# A nanobody against the N-terminal helix of a bacterial deaminase

A glutamate stands out among the leucines, alanines and valine on the first helix of the target, bacterial diaminohydroxyphosphoribosylaminopyrimidine deaminase. The starting nanobody meets it with both a hydrogen bond and a salt bridge while covering the nonpolar surface alongside.

Target sequence: MSHEAFMLLALAVSEQALPDCLPNPPVGCVIVRDGKVIATGYTHAPGLHHAEMDALSKVSGSLEDCDMYVTLEPCSFTGRTPSCARALVKRNIGRLFVSVIDPHPRNQGKGIDIVRKDVPRVEIGLCASEVSTFLTPYPG

Starting nanobody: EVQLVESGGGLVQPGRSLTLSCAASGFTIEDFIMGWYRQAPGKQRELVAAIADEDMVFADSVKGRFTISRDNAKNSIYLQMNSLRPEDTALYYCAARNRATLRKYWGQGTQVTVSS

Backbone model:
């Protein structure tokens, strides 16, 4: 199974976010262990889980042997709960694959900055053209 | 030319099972992300399940009740729907996305109605 195939599965998962996620962008996420999808998540209604937190809530323990594929950059800001970027670090995710950097000024690479400090491998741009096309109507 | 033909829809009572089939032609399904989507009246089309190689993803609302499978020899995918509920009533579509070009193709849909 290629990295591209897992990201396209995450994109398929993200479609479940619509329309309830609006005005937040529809994001999808898959967690992979040993080449198999073990959890999925998507953006829920405002005030509820983001895609990453939705997926993380379905698995326990350290994720050092896991890959996460997420269609949009994890959020960097902290509100009532820790940001998704910090949660990924806390759970020891082994590798993170991000398709599109969040253009919103509040994030705009800051989520990547957080995860790169502690996540062993972070890759950006996987399937970016198709994911960008999907996200274009939903700037957030 | 790429074609997707769904079949197996119908009227069924709550708690029963139904199997949908999607026959693909014009391409080899191994090279595609294959999936099932559904659209209820007045709602947007939503993911039900998708499959790539041995990996499957499911909408939360159907996880544990539905399974997706493929038969490369018949160039077809299937959706096994168990423990059907009235909220599963929808037009069900087969979809295929080329892994290399990313282009997506849709079938015309098959109606599933779950009602007493």
């Amino acid at each position: 199974m290629s990295h591209e195939a897992f990201m396209l599965l995450a994109l398929a998962v993200s479609e479940q976010a619509l329309p309830d996620c609006l005005p937040n962008p529809p994001v999808g996420c898959v967690i992979v262990r040993d080449g198999k999808v073990i959890a999925t998540g998507y953006t829920h209604a405002p005030g509820l889980h983001h895609a990453e937190m939705d997926a993380l809530s379905k698995v326990s323990g350290s994720l050092e042997d896991c890959d996460m594929y997420v269609t949009l950059e994890p959020c960097s800001f902290t509100g009532r709960t820790p940001s998704c970027a910090r949660a990924l670090v806390k759970r020891n995710i082994g590798r993170l694959f991000v398709s599109v950097i969040d253009p919103h000024p509040r994030n705009q690479g800051k989520g990547i900055d957080i995860v790169r400090k502690d996540v062993p491998r972070v890759e950006i741009g996987l399937c970016a053209s198709e994911v960008s096309t999907f996200l274009t109507p939903y700037p957030g | 030319e790429v074609q997707l033909v769904e079949s197996g829809g119908g009227l069924v009572q709550p708690g029963r099972s139904l199997t949908l089939s999607c026959a693909a032609s014009g391409f080899t399904i191994e090279d595609f992300i294959m999936g099932w989507y559904r659209q209820a009246p007045g709602k947007q089309r939503e993911l039900v399940a998708a499959i790539a190689d041995e990996d499957m993803v499911f909408a939360d609302s159907v996880k544990g009740r539905f399974t997706i499978s493929r038969d490369n020899a018949k160039n077809s995918i299937y959706l096994q729907m168990n423990s059907l509920r009235p909220e599963d009533t929808a037009l069900y579509y087969c979809a295929a996305r080329n892994r290399a070009t990313l282009r997506k193709y849709w079938g015309q849909g098959t109606q599933v109605t779950v009602s007493s």

Numbering runs sequentially along each chain and follows no antibody scheme. The structures and binding effects described here are plausible, but all are computed and none is measured. Each mutant is built on and compared with the best design so far, called the reference.

## CDR2 and the nonpolar face

A52T + M56V is predicted to bind worse than the start. Binder residue 52 lies against target M1 and L9 as either alanine or threonine, while residue 56 has no lasting contact in either form. Elsewhere, binder R97 stops packing against target E130. A branched, polar side chain may fit poorly at 52, but the two changes are not tested separately.

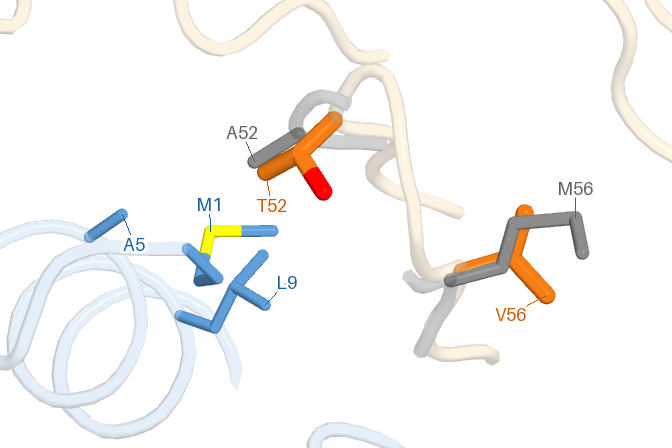
A52T + M56V near target M1, A5 and L9, with old side chains in gray, new ones in orange and target residues in blue. Throughout, dashed lines are the polar contacts of just the one model drawn; only those that persist from model to model count as bonds in the text.

V57S is expected to hurt a great deal. The binder's valine rests on target L9, V13 and T40, and with serine the model finds no reliable placement for the nanobody. A small hydroxyl side chain probably leaves this largely nonpolar patch poorly covered.

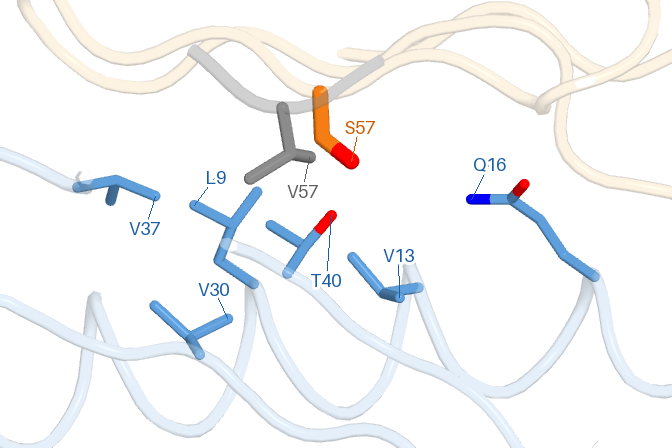
V57S among target L9, V13, V37 and T40.

## The CDRs around target L8, L9 and E130

L102G, in CDR3, is a better predicted binder and becomes the reference. The leucine lay against target L8 and E130, whereas glycine only grazes E130, and binder R97 loses its packing and salt bridge with that glutamate. Lost contacts do not explain a gain, though the loop may settle more easily without the bulk.

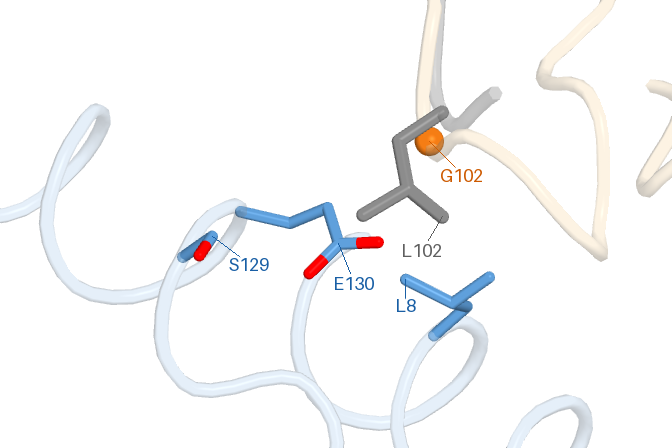
L102G beside target L8, S129 and E130.

With R97H, predicted binding is much weaker. The arginine lies against target L8, but histidine only brushes target L11, and binder D55 loses its hydrogen bond to the backbone of target V37. A short, mostly neutral ring may be a poor substitute for a long, positive side chain near the target's glutamates.

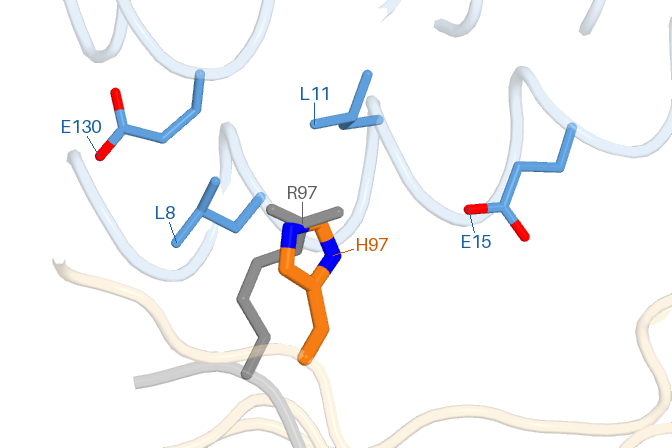
R97H with target L8, L11, E15 and E130.

A50E + G102L is expected to be a much weaker binder. In the reference, binder A50 sits just within reach of target L9 and A12, and G102 skims target E130, but the mutant has no dependable pose. Since the start holds a pose with L102, the likely added problem is a large, charged group at 50 facing the nonpolar helix.

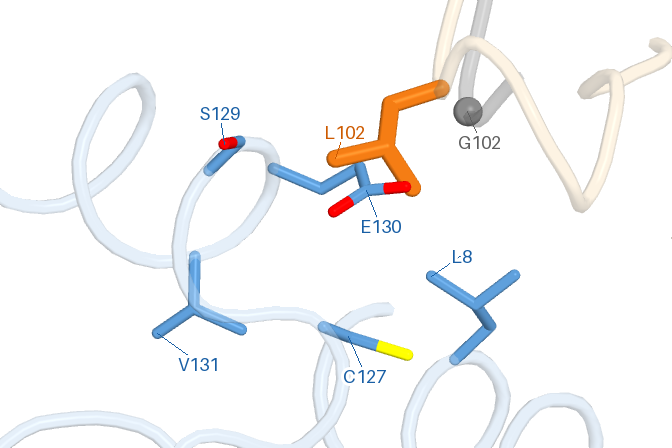
G102L, overlaid on the reference pose, with target L8, C127, E130 and V131.

I33T + R97K is predicted to bind far worse. Binder I33, in CDR1, covers target A5 and L8, and binder R97 also leans on that leucine. The mutant cannot be placed with confidence. Weaker nonpolar cover of the helix is a reasonable guess, although neither change can be blamed alone.

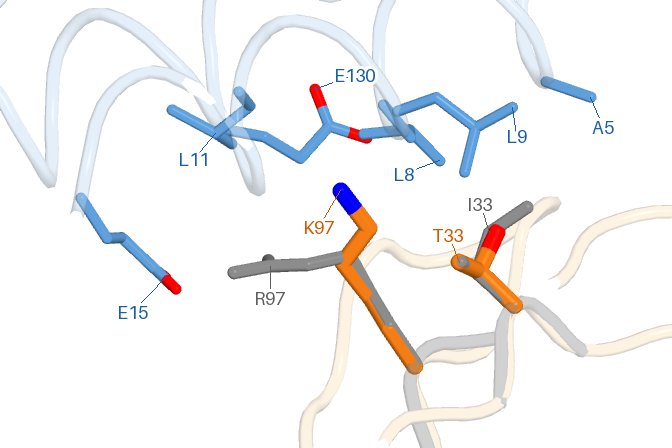
I33T + R97K, overlaid on the reference pose, with target A5, L8, L9 and E130.

N98G leaves predicted binding about the same, so the reference stands. This CDR3 position makes only glancing contact with target L8, with or without a side chain.

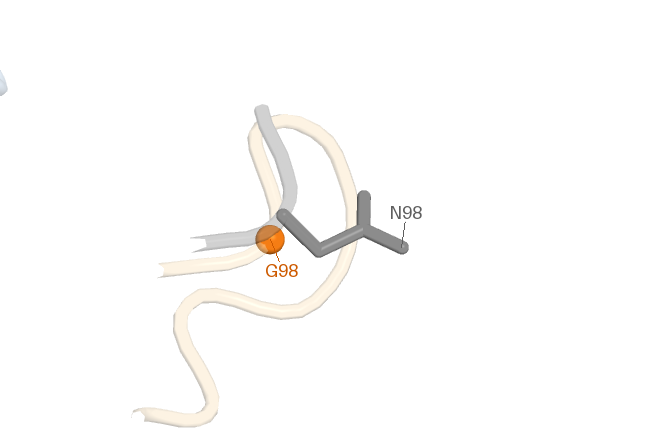
N98G, with no target residue close enough to draw.

V57A + G102D is a far poorer predicted binder, and no clear pose emerges. Alanine shortens the side chain that covered target L9, V13 and T40, while aspartate brings a negative charge to a position near target E130. Lost packing, charge repulsion or both could be responsible.

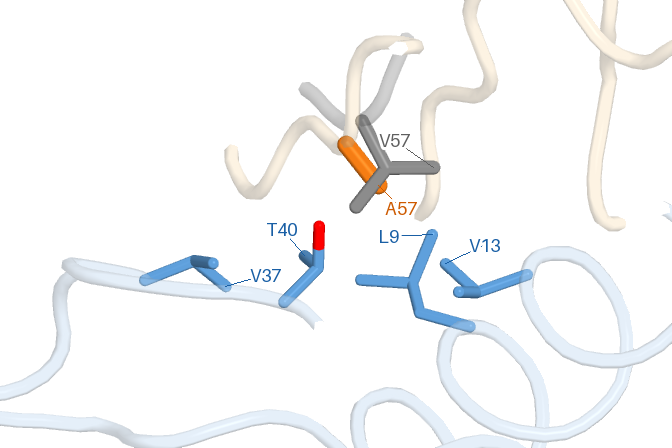
V57A facing target L9, V13, V37 and T40.

N98F is expected to make little difference and is not kept. Like asparagine and glycine, phenylalanine only skims target L8. Similar results across such different sizes suggest that this side chain contributes little to the interface.

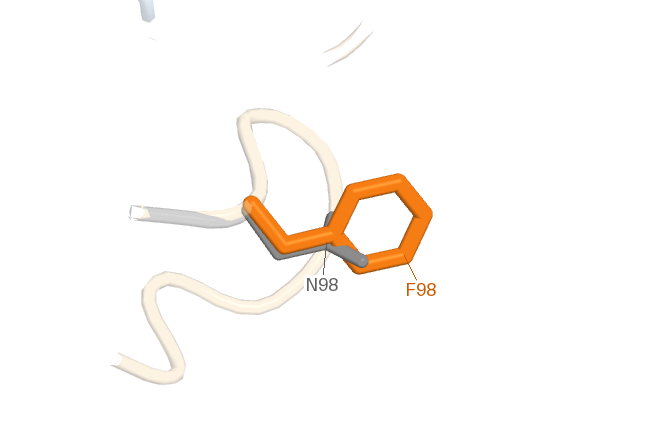
N98F, with no target residue in drawing range.

T101G is expected to help, and it joins L102G in the reference. Threonine made slight contact with target E130, and glycine lightly touches both that residue and target L8. Next door, the backbone of binder G102 gains a hydrogen bond to target E130. Consecutive glycines plausibly let the loop turn its backbone toward the carboxylate.

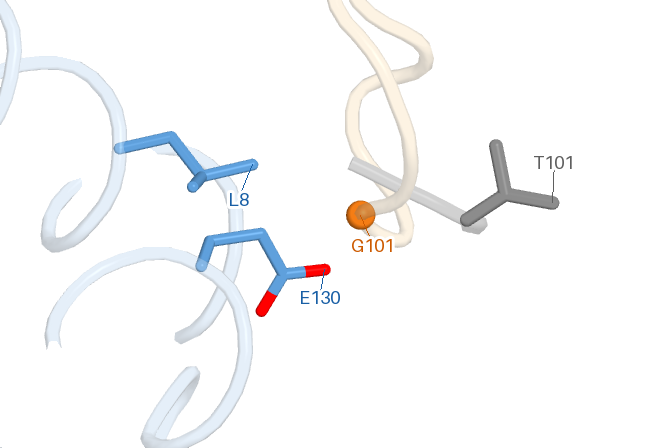
T101G next to target L8 and E130.

For R97D + G102L, predicted binding is far weaker. The changes replace the arginine resting on target L8 and the glycine bonded to target E130, leaving no trustworthy pose. An acid near the target's glutamates and renewed bulk in the loop may both count against it.

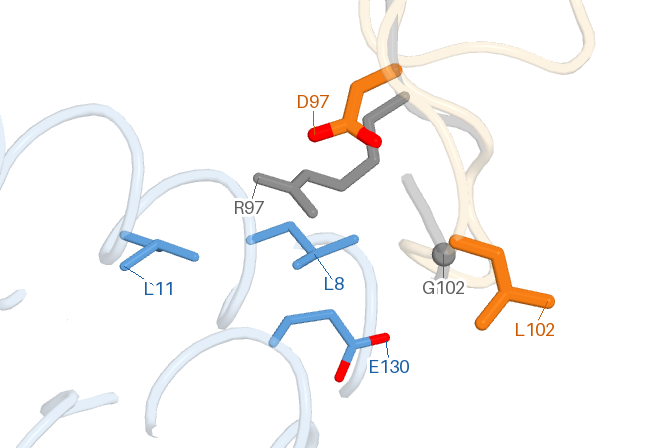
R97D + G102L with target L8, L11 and E130.

D53F + V57N is predicted to bind much worse. In the reference, binder D53 lies against target M1, and binder V57 against target V13 and T40. The mutant's placement is too uncertain to read new contacts. A polar residue at 57 recalls V57S, but the phenylalanine may also play a part.

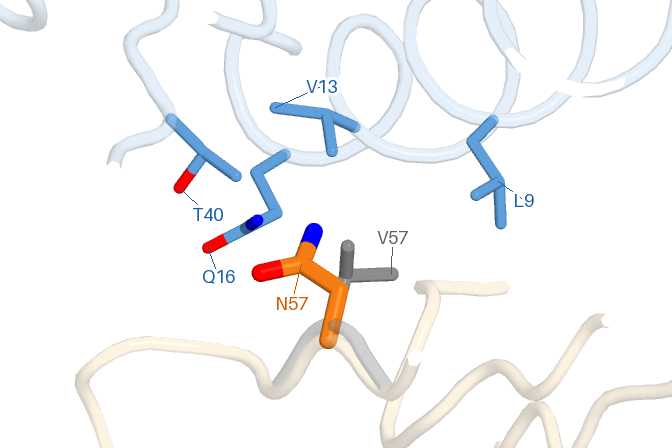
V57N, overlaid on the reference pose, with target L9, V13, Q16 and T40.

G102I is expected to be a far weaker binder. The backbone hydrogen bond to target E130 disappears, isoleucine finds no stable partner, and the nanobody shifts. Binder Q44, L47 and D55 gain packing on target P19, V13 and F6, respectively, but binder I33 leaves target A5, and binder A52 and D53 leave target M1. A branched residue probably cannot follow the turn that glycine allows.

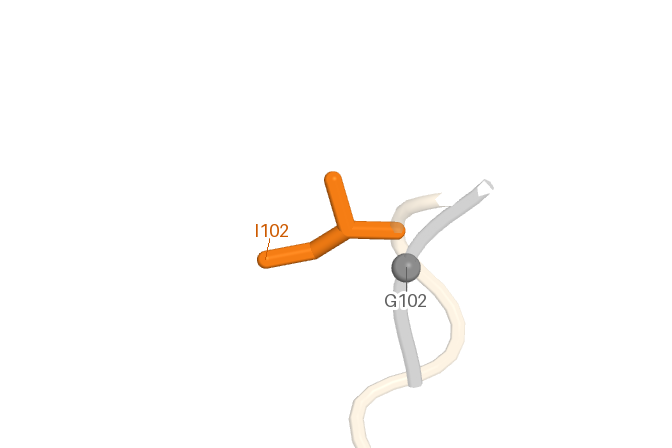
G102I, with the reference overlaid on the mutant's pose and no target residue near enough to draw.

G101H is a poorer predicted binder. Histidine keeps glycine's light touch on target E130 but loses the one on target L8. Both threonine and histidine trail glycine here, which may say more about loop freedom than about these faint contacts.

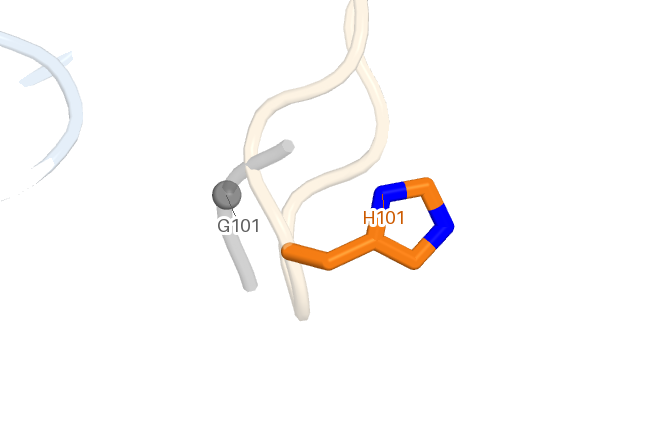
G101H, with the reference overlaid on the mutant's pose and no target residue in drawing range.

## The start of the helix and the edge of the site

D55Y + R97K is predicted to bind far better, and both changes enter the reference. Binder D55 lay against target M1, K36 and V37, with a hydrogen bond to the V37 backbone. Tyrosine instead packs against target S2, A5, F6 and G35. At 97, lysine gives up arginine's contact with target L8 and holds no other.

The nanobody also moves. Binder L47 gains packing on target V13 and a backbone hydrogen bond to target Q16, and binder A52 trades target M1 for A5. Binder I33 and Y37 stop packing on target A5 and E15, respectively. An aromatic ring filling the space beside target F6 is an attractive explanation, but no mutant isolates it.

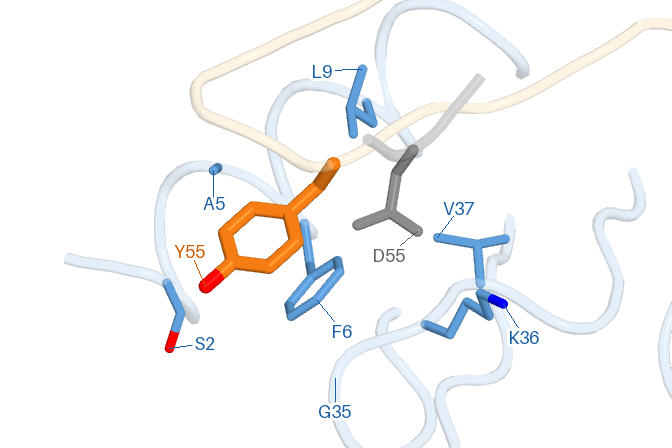
D55Y among target S2, A5, F6, G35 and V37.

A52R is expected to hurt severely. The binder's alanine sits against target A5 and L9, and arginine yields no credible pose. As the earlier mutant containing A52T also suggests, there may be room here only for a small side chain.

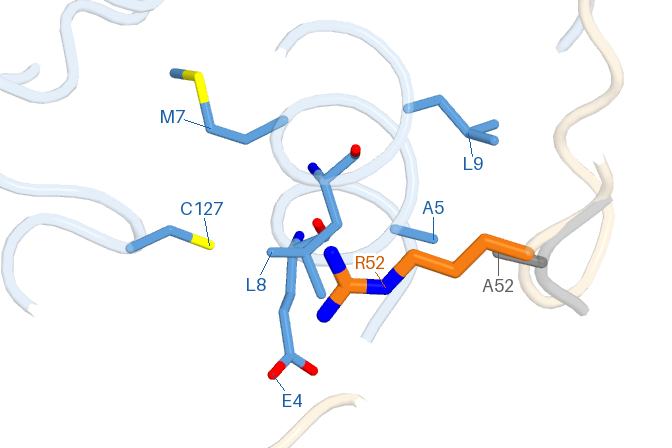
A52R, overlaid on the reference pose, with target E4, A5, L8 and L9.

With E30R, predicted binding is essentially unchanged, and the change is not carried forward. Neither side chain at this CDR1 position keeps contact with the target, which probably explains why reversing the charge matters so little.

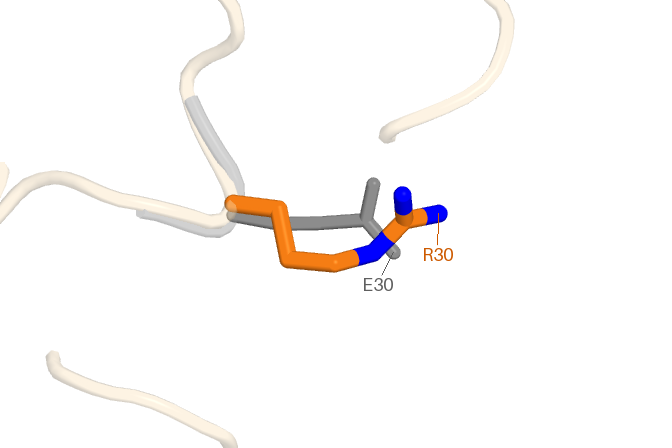
E30R, with no target residue close enough to show.

## The whole interface

The best design carries D55Y + R97K + T101G + L102G. It is expected to be a much stronger binder than the start, and its interface is modelled with confidence.

Final sequence: EVQLVESGGGLVQPGRSLTLSCAASGFTIEDFIMGWYRQAPGKQRELVAAIADEYMVFADSVKGRFTISRDNAKNSIYLQMNSLRPEDTALYYCAAKNRAGGRKYWGQGTQVTVSS

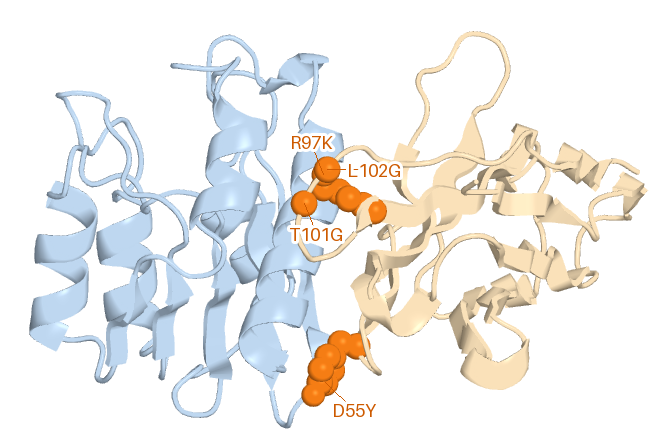
The final complex, with the target in pale blue, the binder in pale orange and side chains that differ from the start as orange spheres.

The predictions favor a nonpolar core along the target's first helix. Binder V57 covers target L9, V13, V37 and T40, with binder I33 on target L8 and binder L47 on target V13 and Q16. Alanine appears to suit binder positions 50 and 52. Tyrosine at 55, beside target F6, is favored together with lysine at 97.

Polar contacts surround this core in the model, though no mutant changes the residues that make them. Binder Y37 and K104 hold target E15, while binder R99 and D60 form salt bridges with target E4 and K58. Binder Q44 and K63 bond to the backbone of target L18 and I38.

In CDR3, the predictions favor glycine at 101 and 102 and a long, positive side chain at 97. Binder positions 30 and 98 tolerate the substitutions tried. The changes to avoid, on these predictions, are a smaller or polar residue at 57, large charged groups at 50 or 52, histidine and possibly an acid at 97, and bulk at 101 or 102.